Fitting an antibody to an acidic, partly greasy helix

How does an antibody grip a surface where charged and oily side chains sit side by side? Covering a leucine is usually favorable, but covering a glutamate costs it water, which hydrogen bonds must replace. That is the problem posed by this antibiotic biosynthesis monooxygenase from a Caldilineaceae bacterium, where the site spans a helix, nearby strands and loops.

The target: MTIMNRRVFHIQPGEMPKALELLNEVGPKINFPGPCRVYHTLTGEFDRIIIEYEFADLAAYEAFWEEWSTTHAAEFMPRWRTVSLPGGSNELFVKDIEL

The starting antibody variable domains: VH: QVQLQQSDAELVKPGASVKISCKASGYTNDDLSFHWAKQKPEQGLEWIGYILPFFGLIKYNEKFKGKATLTADKSSSTAYMQLNSLTSEDSAVYFCKRSAVGHWGQGTTLTVSS VL: DIQMTQSPASLSVSVGETVTITCRASENIGNGLAWYQQKQGKSPQLLVYAASKLADGVPSRFSGSGSGTQYSLKINSLQSEDFGSYYCQHLSYEQYTFGGGTRLEIK

Predicted complex (target, then binder):
Amino acid sequence: MTIMNRRVFHIQPGEMPKALELLNEVGPKINFPGPCRVYHTLTGEFDRIIIEYEFADLAAYEAFWEEWSTTHAAEFMPRWRTVSLPGGSNELFVKDIEL
Amino acid sequence: QVQLQQSDAELVKPGASVKISCKASGYTNDDLSFHWAKQKPEQGLEWIGYILPFFGLIKYNEKFKGKATLTADKSSSTAYMQLNSLTSEDSAVYFCKRSAVGHWGQGTTLTVSS
Amino acid sequence: DIQMTQSPASLSVSVGETVTITCRASENIGNGLAWYQQKQGKSPQLLVYAASKLADGVPSRFSGSGSGTQYSLKINSLQSEDFGSYYCQHLSYEQYTFGGGTRLEIK
């Protein structure tokens, strides 16, 4: 049962270039167990980054975020808070069909 | 340092209910599951179910539907398992575990005696 | 549901020997397998996750391998503290089934 985790982040106005630069710096250091896709808003509500993570199952989801918390979060999160705002969302989906 | 502290051993009569607690501390993630498992004396482990409090998701092993009820209090990082209509077959050690591949609690021994 | 067949059920060995414990899944579970050690009277402890990743603090004499339907836990140069019970658990398809266990005893 493939899981997709969608995380939406609100970015401080004017900080989108720095936020994307930080993700480009840190992303290559992370051992993603599946595809990871990063988007930012083109239309609609402004200043959002959307990250979509794919996992083989819920256990892989949990193992990844546990490793993130112990390996990367302490360095990354303080820097992320300089460009982000509180709020956003964290959702899980089942990936049923790939056409 | 991560810790899971389970409630104390219980001695109860057949037909009663019991509620076992599992308190997590030292975790930085609040969106991970609590899993529960049963182990009868000198026997193997049996998965009961999980609760994923942040997402409001609960999954049971079909064998334990109606026997076990999983709840959680996100603000205290505590999960609960209630076992209903107890029989001698429910006498076992019950473990909680934080995350699917995380740390285990110390176990809670349940003895159902007439 | 996916069945887990763990073997052997028990094993009598001496300190210094190399031991292999196996788990077979009835269907492909990919990397969705964990190994636990349980000493008598204690809670289980994680040894290996994602089939082959060693948990923090676990001695390097432990290793996990396998994919698909066949998985192994290997213990090189057995130490006296390694005796106890071992369990695999698959973590796929929202089924968190344990293997039947392997009791590792001093010969």

All structures and changes in binding here come from computation, with no measurement behind them. Numbering runs sequentially along each chain. Antibody residues are marked heavy or light, and unmarked residues belong to the target.

What does light E94L+Y96L do to CDR-L3? The glutamate rests against L58, which the tyrosine only grazes. Computed binding stays about level. Neither leucine finds a steady partner, and heavy V101 gains A59 while heavy L52 loses L58, perhaps an even trade. The starting design stays.

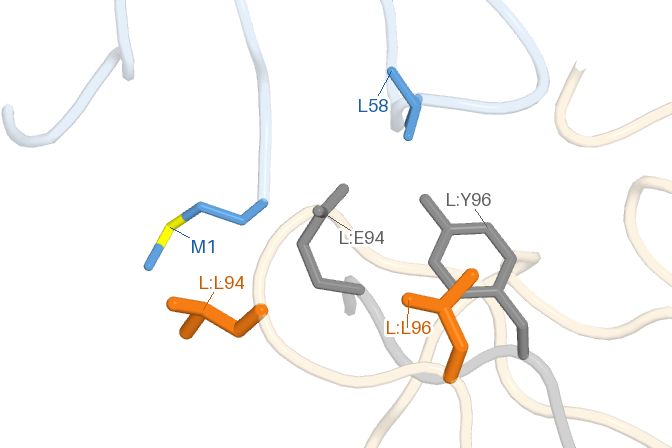
Light E94L+Y96L near M1 and L58, with old side chains in gray, new ones in orange and target residues in blue. Here and below, any dashes link polar atoms that lie close in one sampled model; the text follows the consensus of the predictions, so the two can differ.

How about heavy N29M+L52K? In CDR-H1, the asparagine hydrogen-bonds to S69 and the W65 backbone, while the CDR-H2 leucine lies against L58. Computed binding goes down sharply, and no reliable bound structure emerges. Methionine cannot replace those bonds and lysine brings charge to a greasy spot, so either could be responsible.

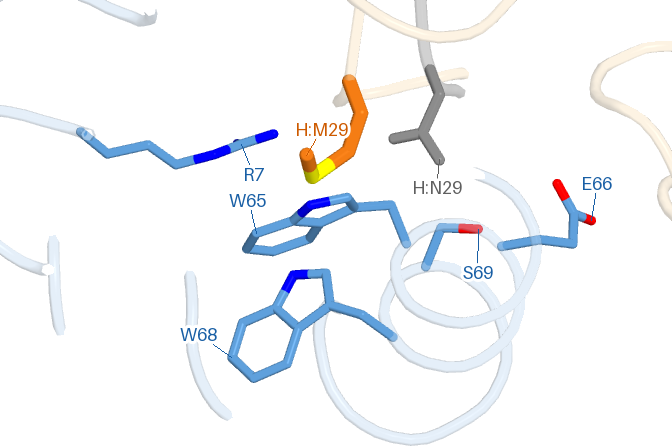
Heavy N29M beside W65, E66 and S69.

What happens with heavy D31H+S33Q? The aspartate forms a salt bridge with R7 and hydrogen bonds with Y61 and N90. The serine bonds to E62 through both backbone and side chain. Computed binding falls a long way, leaving the antibody's placement uncertain. Both replacements are larger and may crowd CDR-H1 against the helix.

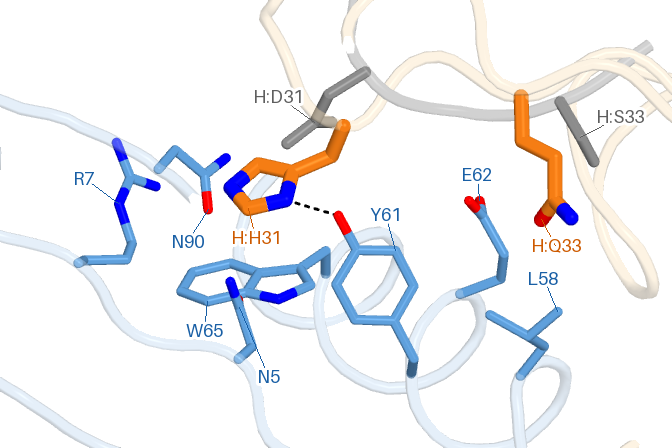
Heavy D31H+S33Q with R7, Y61, E62 and N90.

Next, what of heavy L52F with light E94L? Both original residues touch L58. Computed binding goes up, making this the best design so far. The phenylalanine reaches L58 and E62, and the new leucine meets M1, although heavy Y50 loses L58. Broader nonpolar contact plausibly helps, but the two mutations share the credit.

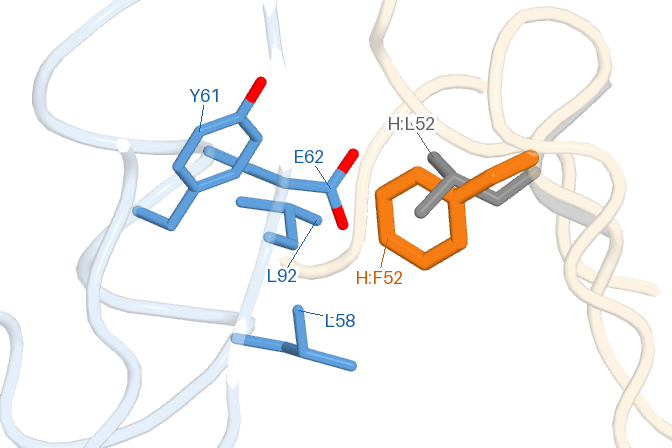
Heavy L52F among L58, Y61, E62 and L92.

Does one extra methyl group, heavy S33T, matter? The serine holds E62 through backbone and hydroxyl. Computed binding goes down. Threonine keeps both bonds and presses against E62, and heavy Y50 regains L58, but heavy F52 loses E62 and heavy N29 its bond to S69. The branch seems to nudge its neighbors out of place.

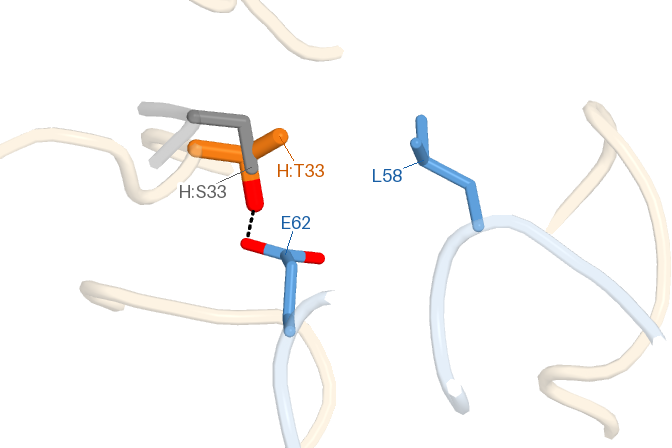
Heavy S33T next to L58 and E62.

Where does heavy F55W+S99F lead? The CDR-H2 phenylalanine lies across Y61, N90, E91 and L92, and the CDR-H3 serine touches E62. The result is a steep drop in computed binding, with no trustworthy model of the complex. The added bulk may not fit, particularly beside the glutamate.

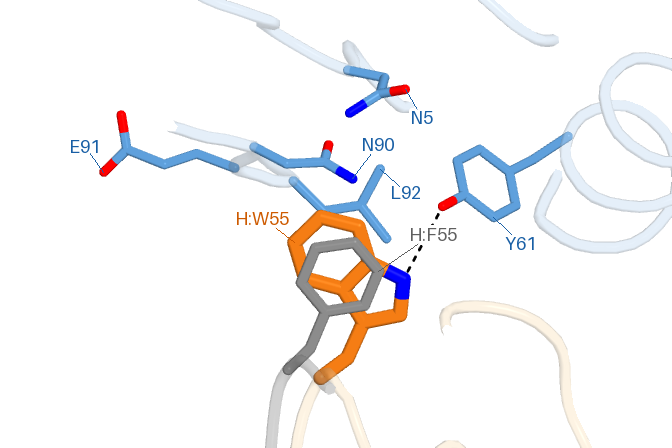
Heavy F55W by Y61, N90, E91 and L92.

What about heavy F52W with light Y96K? The phenylalanine covers L58 and E62, while the tyrosine brushes L58 and A59. Computed binding goes down heavily, and the docking is too uncertain to read. An oversized ring or a partly buried charge could be the cause.

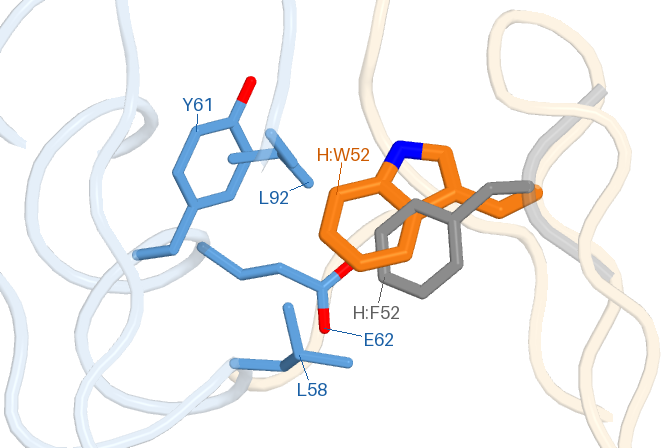
Heavy F52W near L58, Y61 and E62.

And the same tryptophan in heavy F52W+S99N? Both old side chains contact E62, and the ring also meets L58. Again computed binding plunges without a dependable structure. The shared tryptophan is a suspect, though it is never tested alone.

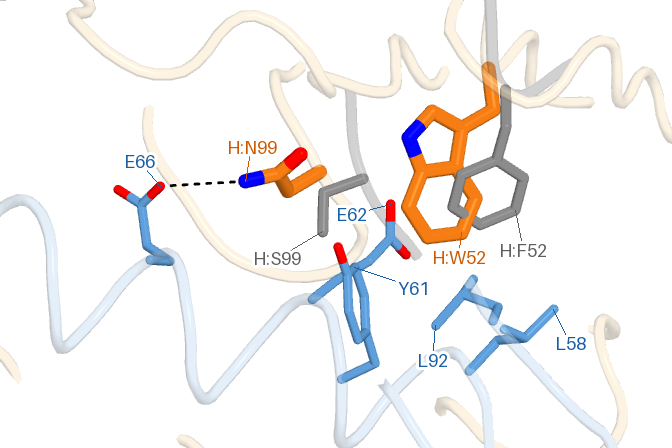
Heavy F52W+S99N around L58, Y61, E62 and E66.

How does heavy D31V+S33A fare? These positions supply the salt bridge to R7 and hydrogen bonds to Y61, N90 and E62. Computed binding goes up, and this mutant becomes the best design so far. Heavy V31 bonds to Y61 and heavy A33 to E62, both through their backbones. Heavy H35 gains a bond to E62, heavy Y50 returns to L58, and heavy Y27 meets S69, while heavy T28 loses its bond to S69 and heavy S99 its contact with E62. Compact nonpolar residues may let the loop settle better, with histidine taking over from the lost hydroxyl.

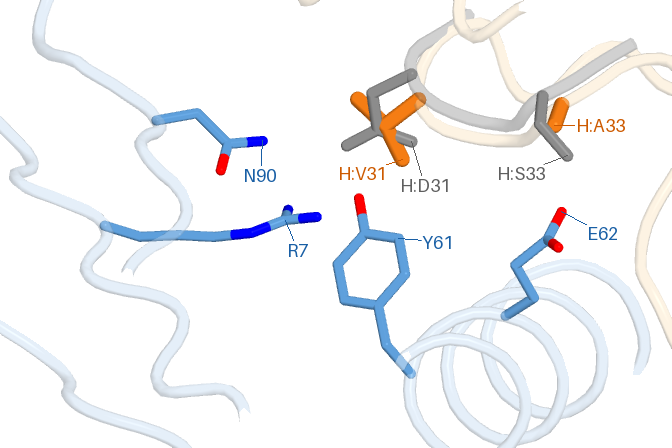
Heavy D31V+S33A with R7, Y61, E62 and N90.

What follows from heavy F54Y with light G32K? The ring sits against N90, and the CDR-L1 glycine just skims D57. Computed binding goes down by a wide margin. Tyrosine keeps N90 and lysine forms a salt bridge with D57, but heavy Y50 loses L58 and light S92 loses a backbone bond to M1. An exposed ion pair may not repay that disturbance.

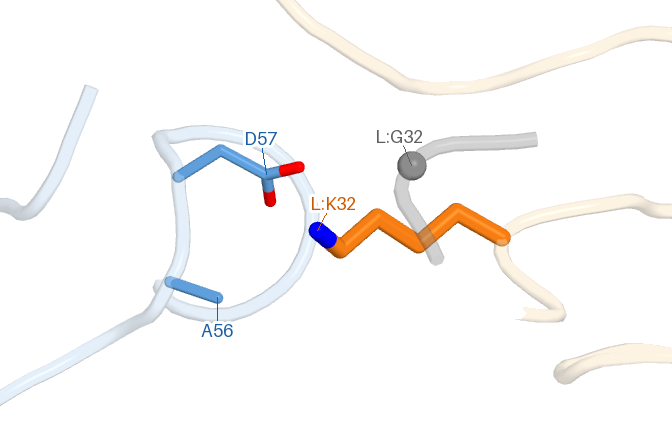
Light G32K beside A56 and D57.

How does the site respond to heavy H35N+F55W? The histidine bonds to E62, and the phenylalanine spans Y61 and N90 through L92. Down goes computed binding. Tryptophan adds a bond to the N90 backbone but gives up E91, asparagine finds no steady partner, and the light S92 bond disappears. Leaving E62 with fewer partners is one likely cost.

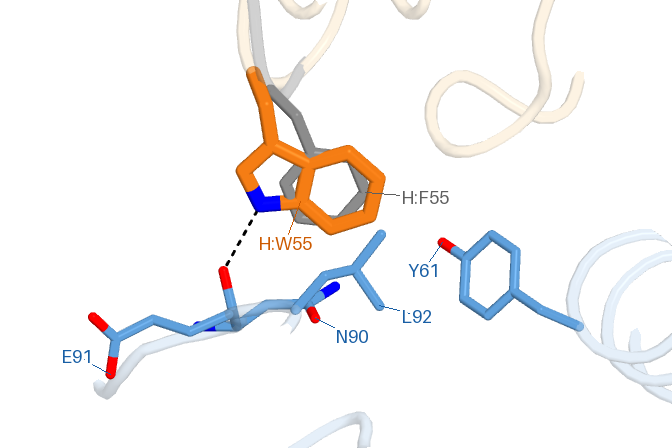
Heavy F55W against Y61, N90, E91 and L92.

What comes of heavy F52L with light Y93V? The phenylalanine now touches L58, Y61 and E62, and the CDR-L3 tyrosine leans on M1. Computed binding drops greatly. Leucine retains only L58, valine hardly reaches M1, and heavy F55 loses Y61. Light Y96 picks up L58, but the smaller side chains probably leave gaps.

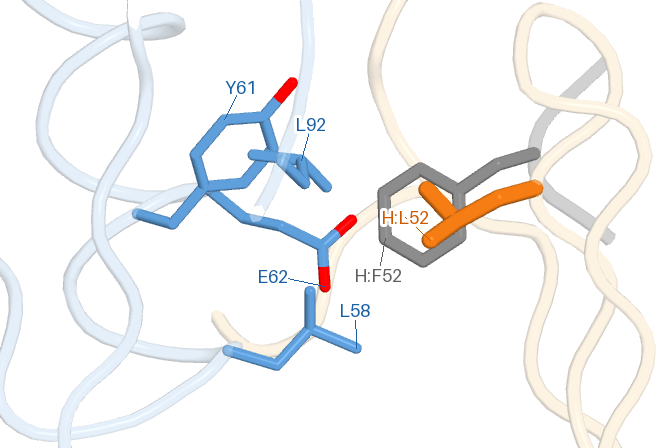
Heavy F52L facing L58, Y61 and E62.

What does light S92K change? The serine shares a backbone-to-backbone hydrogen bond with M1. Computed binding holds roughly steady, and the mutation is not kept. Lysine makes only glancing contact with M1, A56 and D57, suggesting that the lost bond matters little on its own.

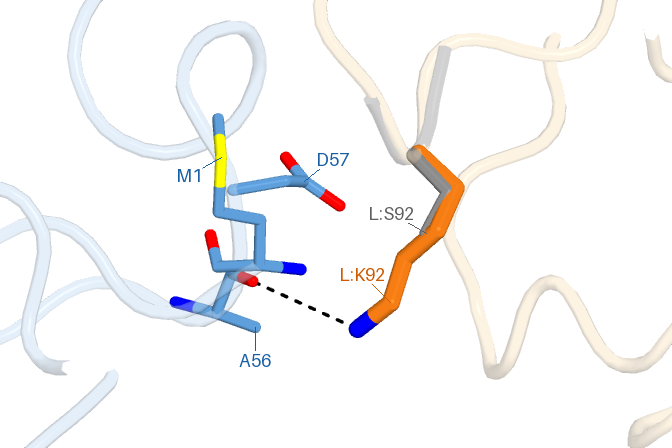
Light S92K near M1, A56 and D57.

What is the effect of heavy F54S+S99N? The phenylalanine covers N90, and the serine now bonds to E66. A large fall in computed binding follows. Heavy S54 has no lasting contact, heavy N99 touches E62 instead of E66, and heavy N29 and light S92 lose their bonds to the W65 and M1 backbones. Losing the ring and shifting the polar contacts may both contribute.

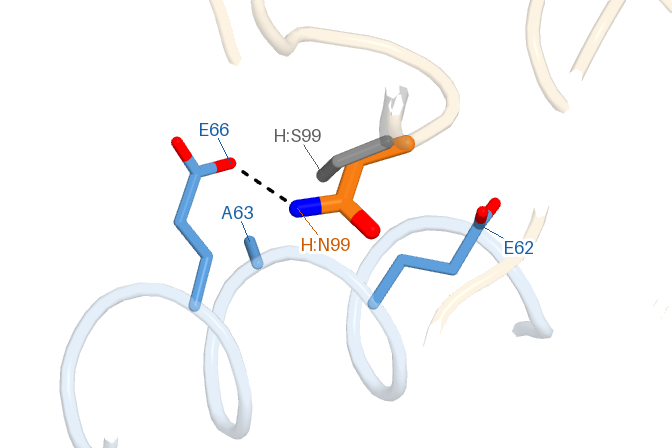
Heavy S99N among E62, A63 and E66.

What about light Q95T, at a CDR-L3 position with no steady target contact? Computed binding goes up, giving a new best design so far. Threonine makes no steady contact either, so the contacts offer no explanation. An effect on loop shape is possible.

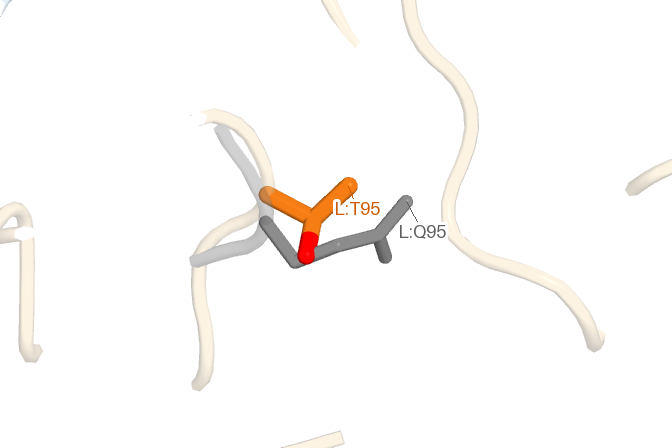
Light Q95T, with no target residue close enough to draw.

How does heavy A33S+A100N turn out? Both alanines bond to E62 through their backbones, and the one in CDR-H3 also nestles against A59 and E62. Computed binding goes down substantially. Serine restores a side-chain bond to E62, but heavy N100 loses its backbone bond, and the heavy H35 and light S92 bonds vanish. Since earlier designs accommodate that serine, the bulkier asparagine is the likelier, though unproven, cause.

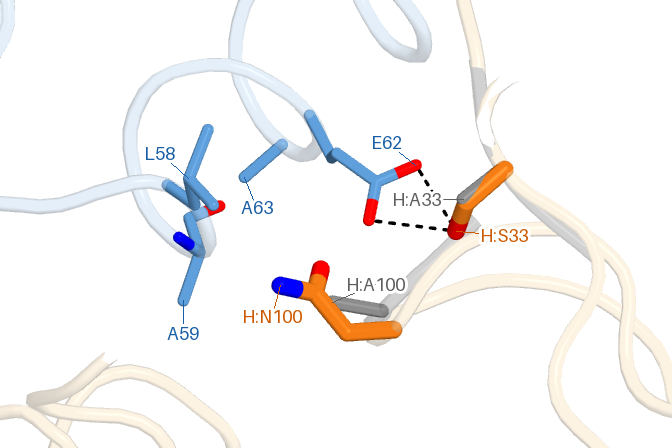
Heavy A33S+A100N around L58, A59, E62 and A63.

The best design overall carries heavy D31V+S33A+L52F and light E94L+Q95T. Its computed binding is far above the start, and its interface is modelled with confidence.

Its sequence: VH: QVQLQQSDAELVKPGASVKISCKASGYTNDVLAFHWAKQKPEQGLEWIGYIFPFFGLIKYNEKFKGKATLTADKSSSTAYMQLNSLTSEDSAVYFCKRSAVGHWGQGTTLTVSS VL: DIQMTQSPASLSVSVGETVTITCRASENIGNGLAWYQQKQGKSPQLLVYAASKLADGVPSRFSGSGSGTQYSLKINSLQSEDFGSYYCQHLSYLTYTFGGGTRLEIK

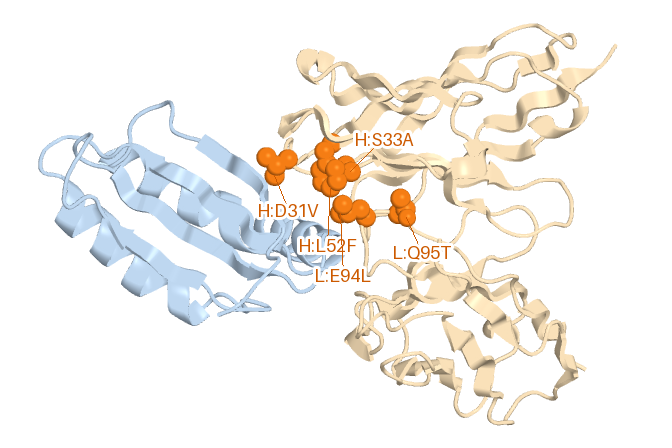
The final complex, with the target in pale blue, the antibody in pale orange and side chains changed from the start as orange spheres.

So what does this target want? The predictions favor surrounding E62 with hydrogen bonds from heavy H35 and the backbones of small residues, heavy A33 and A100. They favor aromatic cover nearby: heavy Y50 and F52 over L58, and heavy F54 and F55 along the strand at N90. Heavy N29 supplies polar contacts to W65 and S69, while compact heavy V31 does without the R7 salt bridge. Light Y93 and L94 offer M1 a nonpolar surface, and threonine is preferred at light 95.

The predictions disfavor side chains larger than serine at heavy 33. With less certainty, because these mutations come in pairs, they also disfavor tryptophan at heavy 52 or 55, shrinking the interface rings, and enlarging heavy 99 or 100. No mutant with an added lysine improves computed binding, despite the acidic surface. Close fit appears to count for more here than extra charge.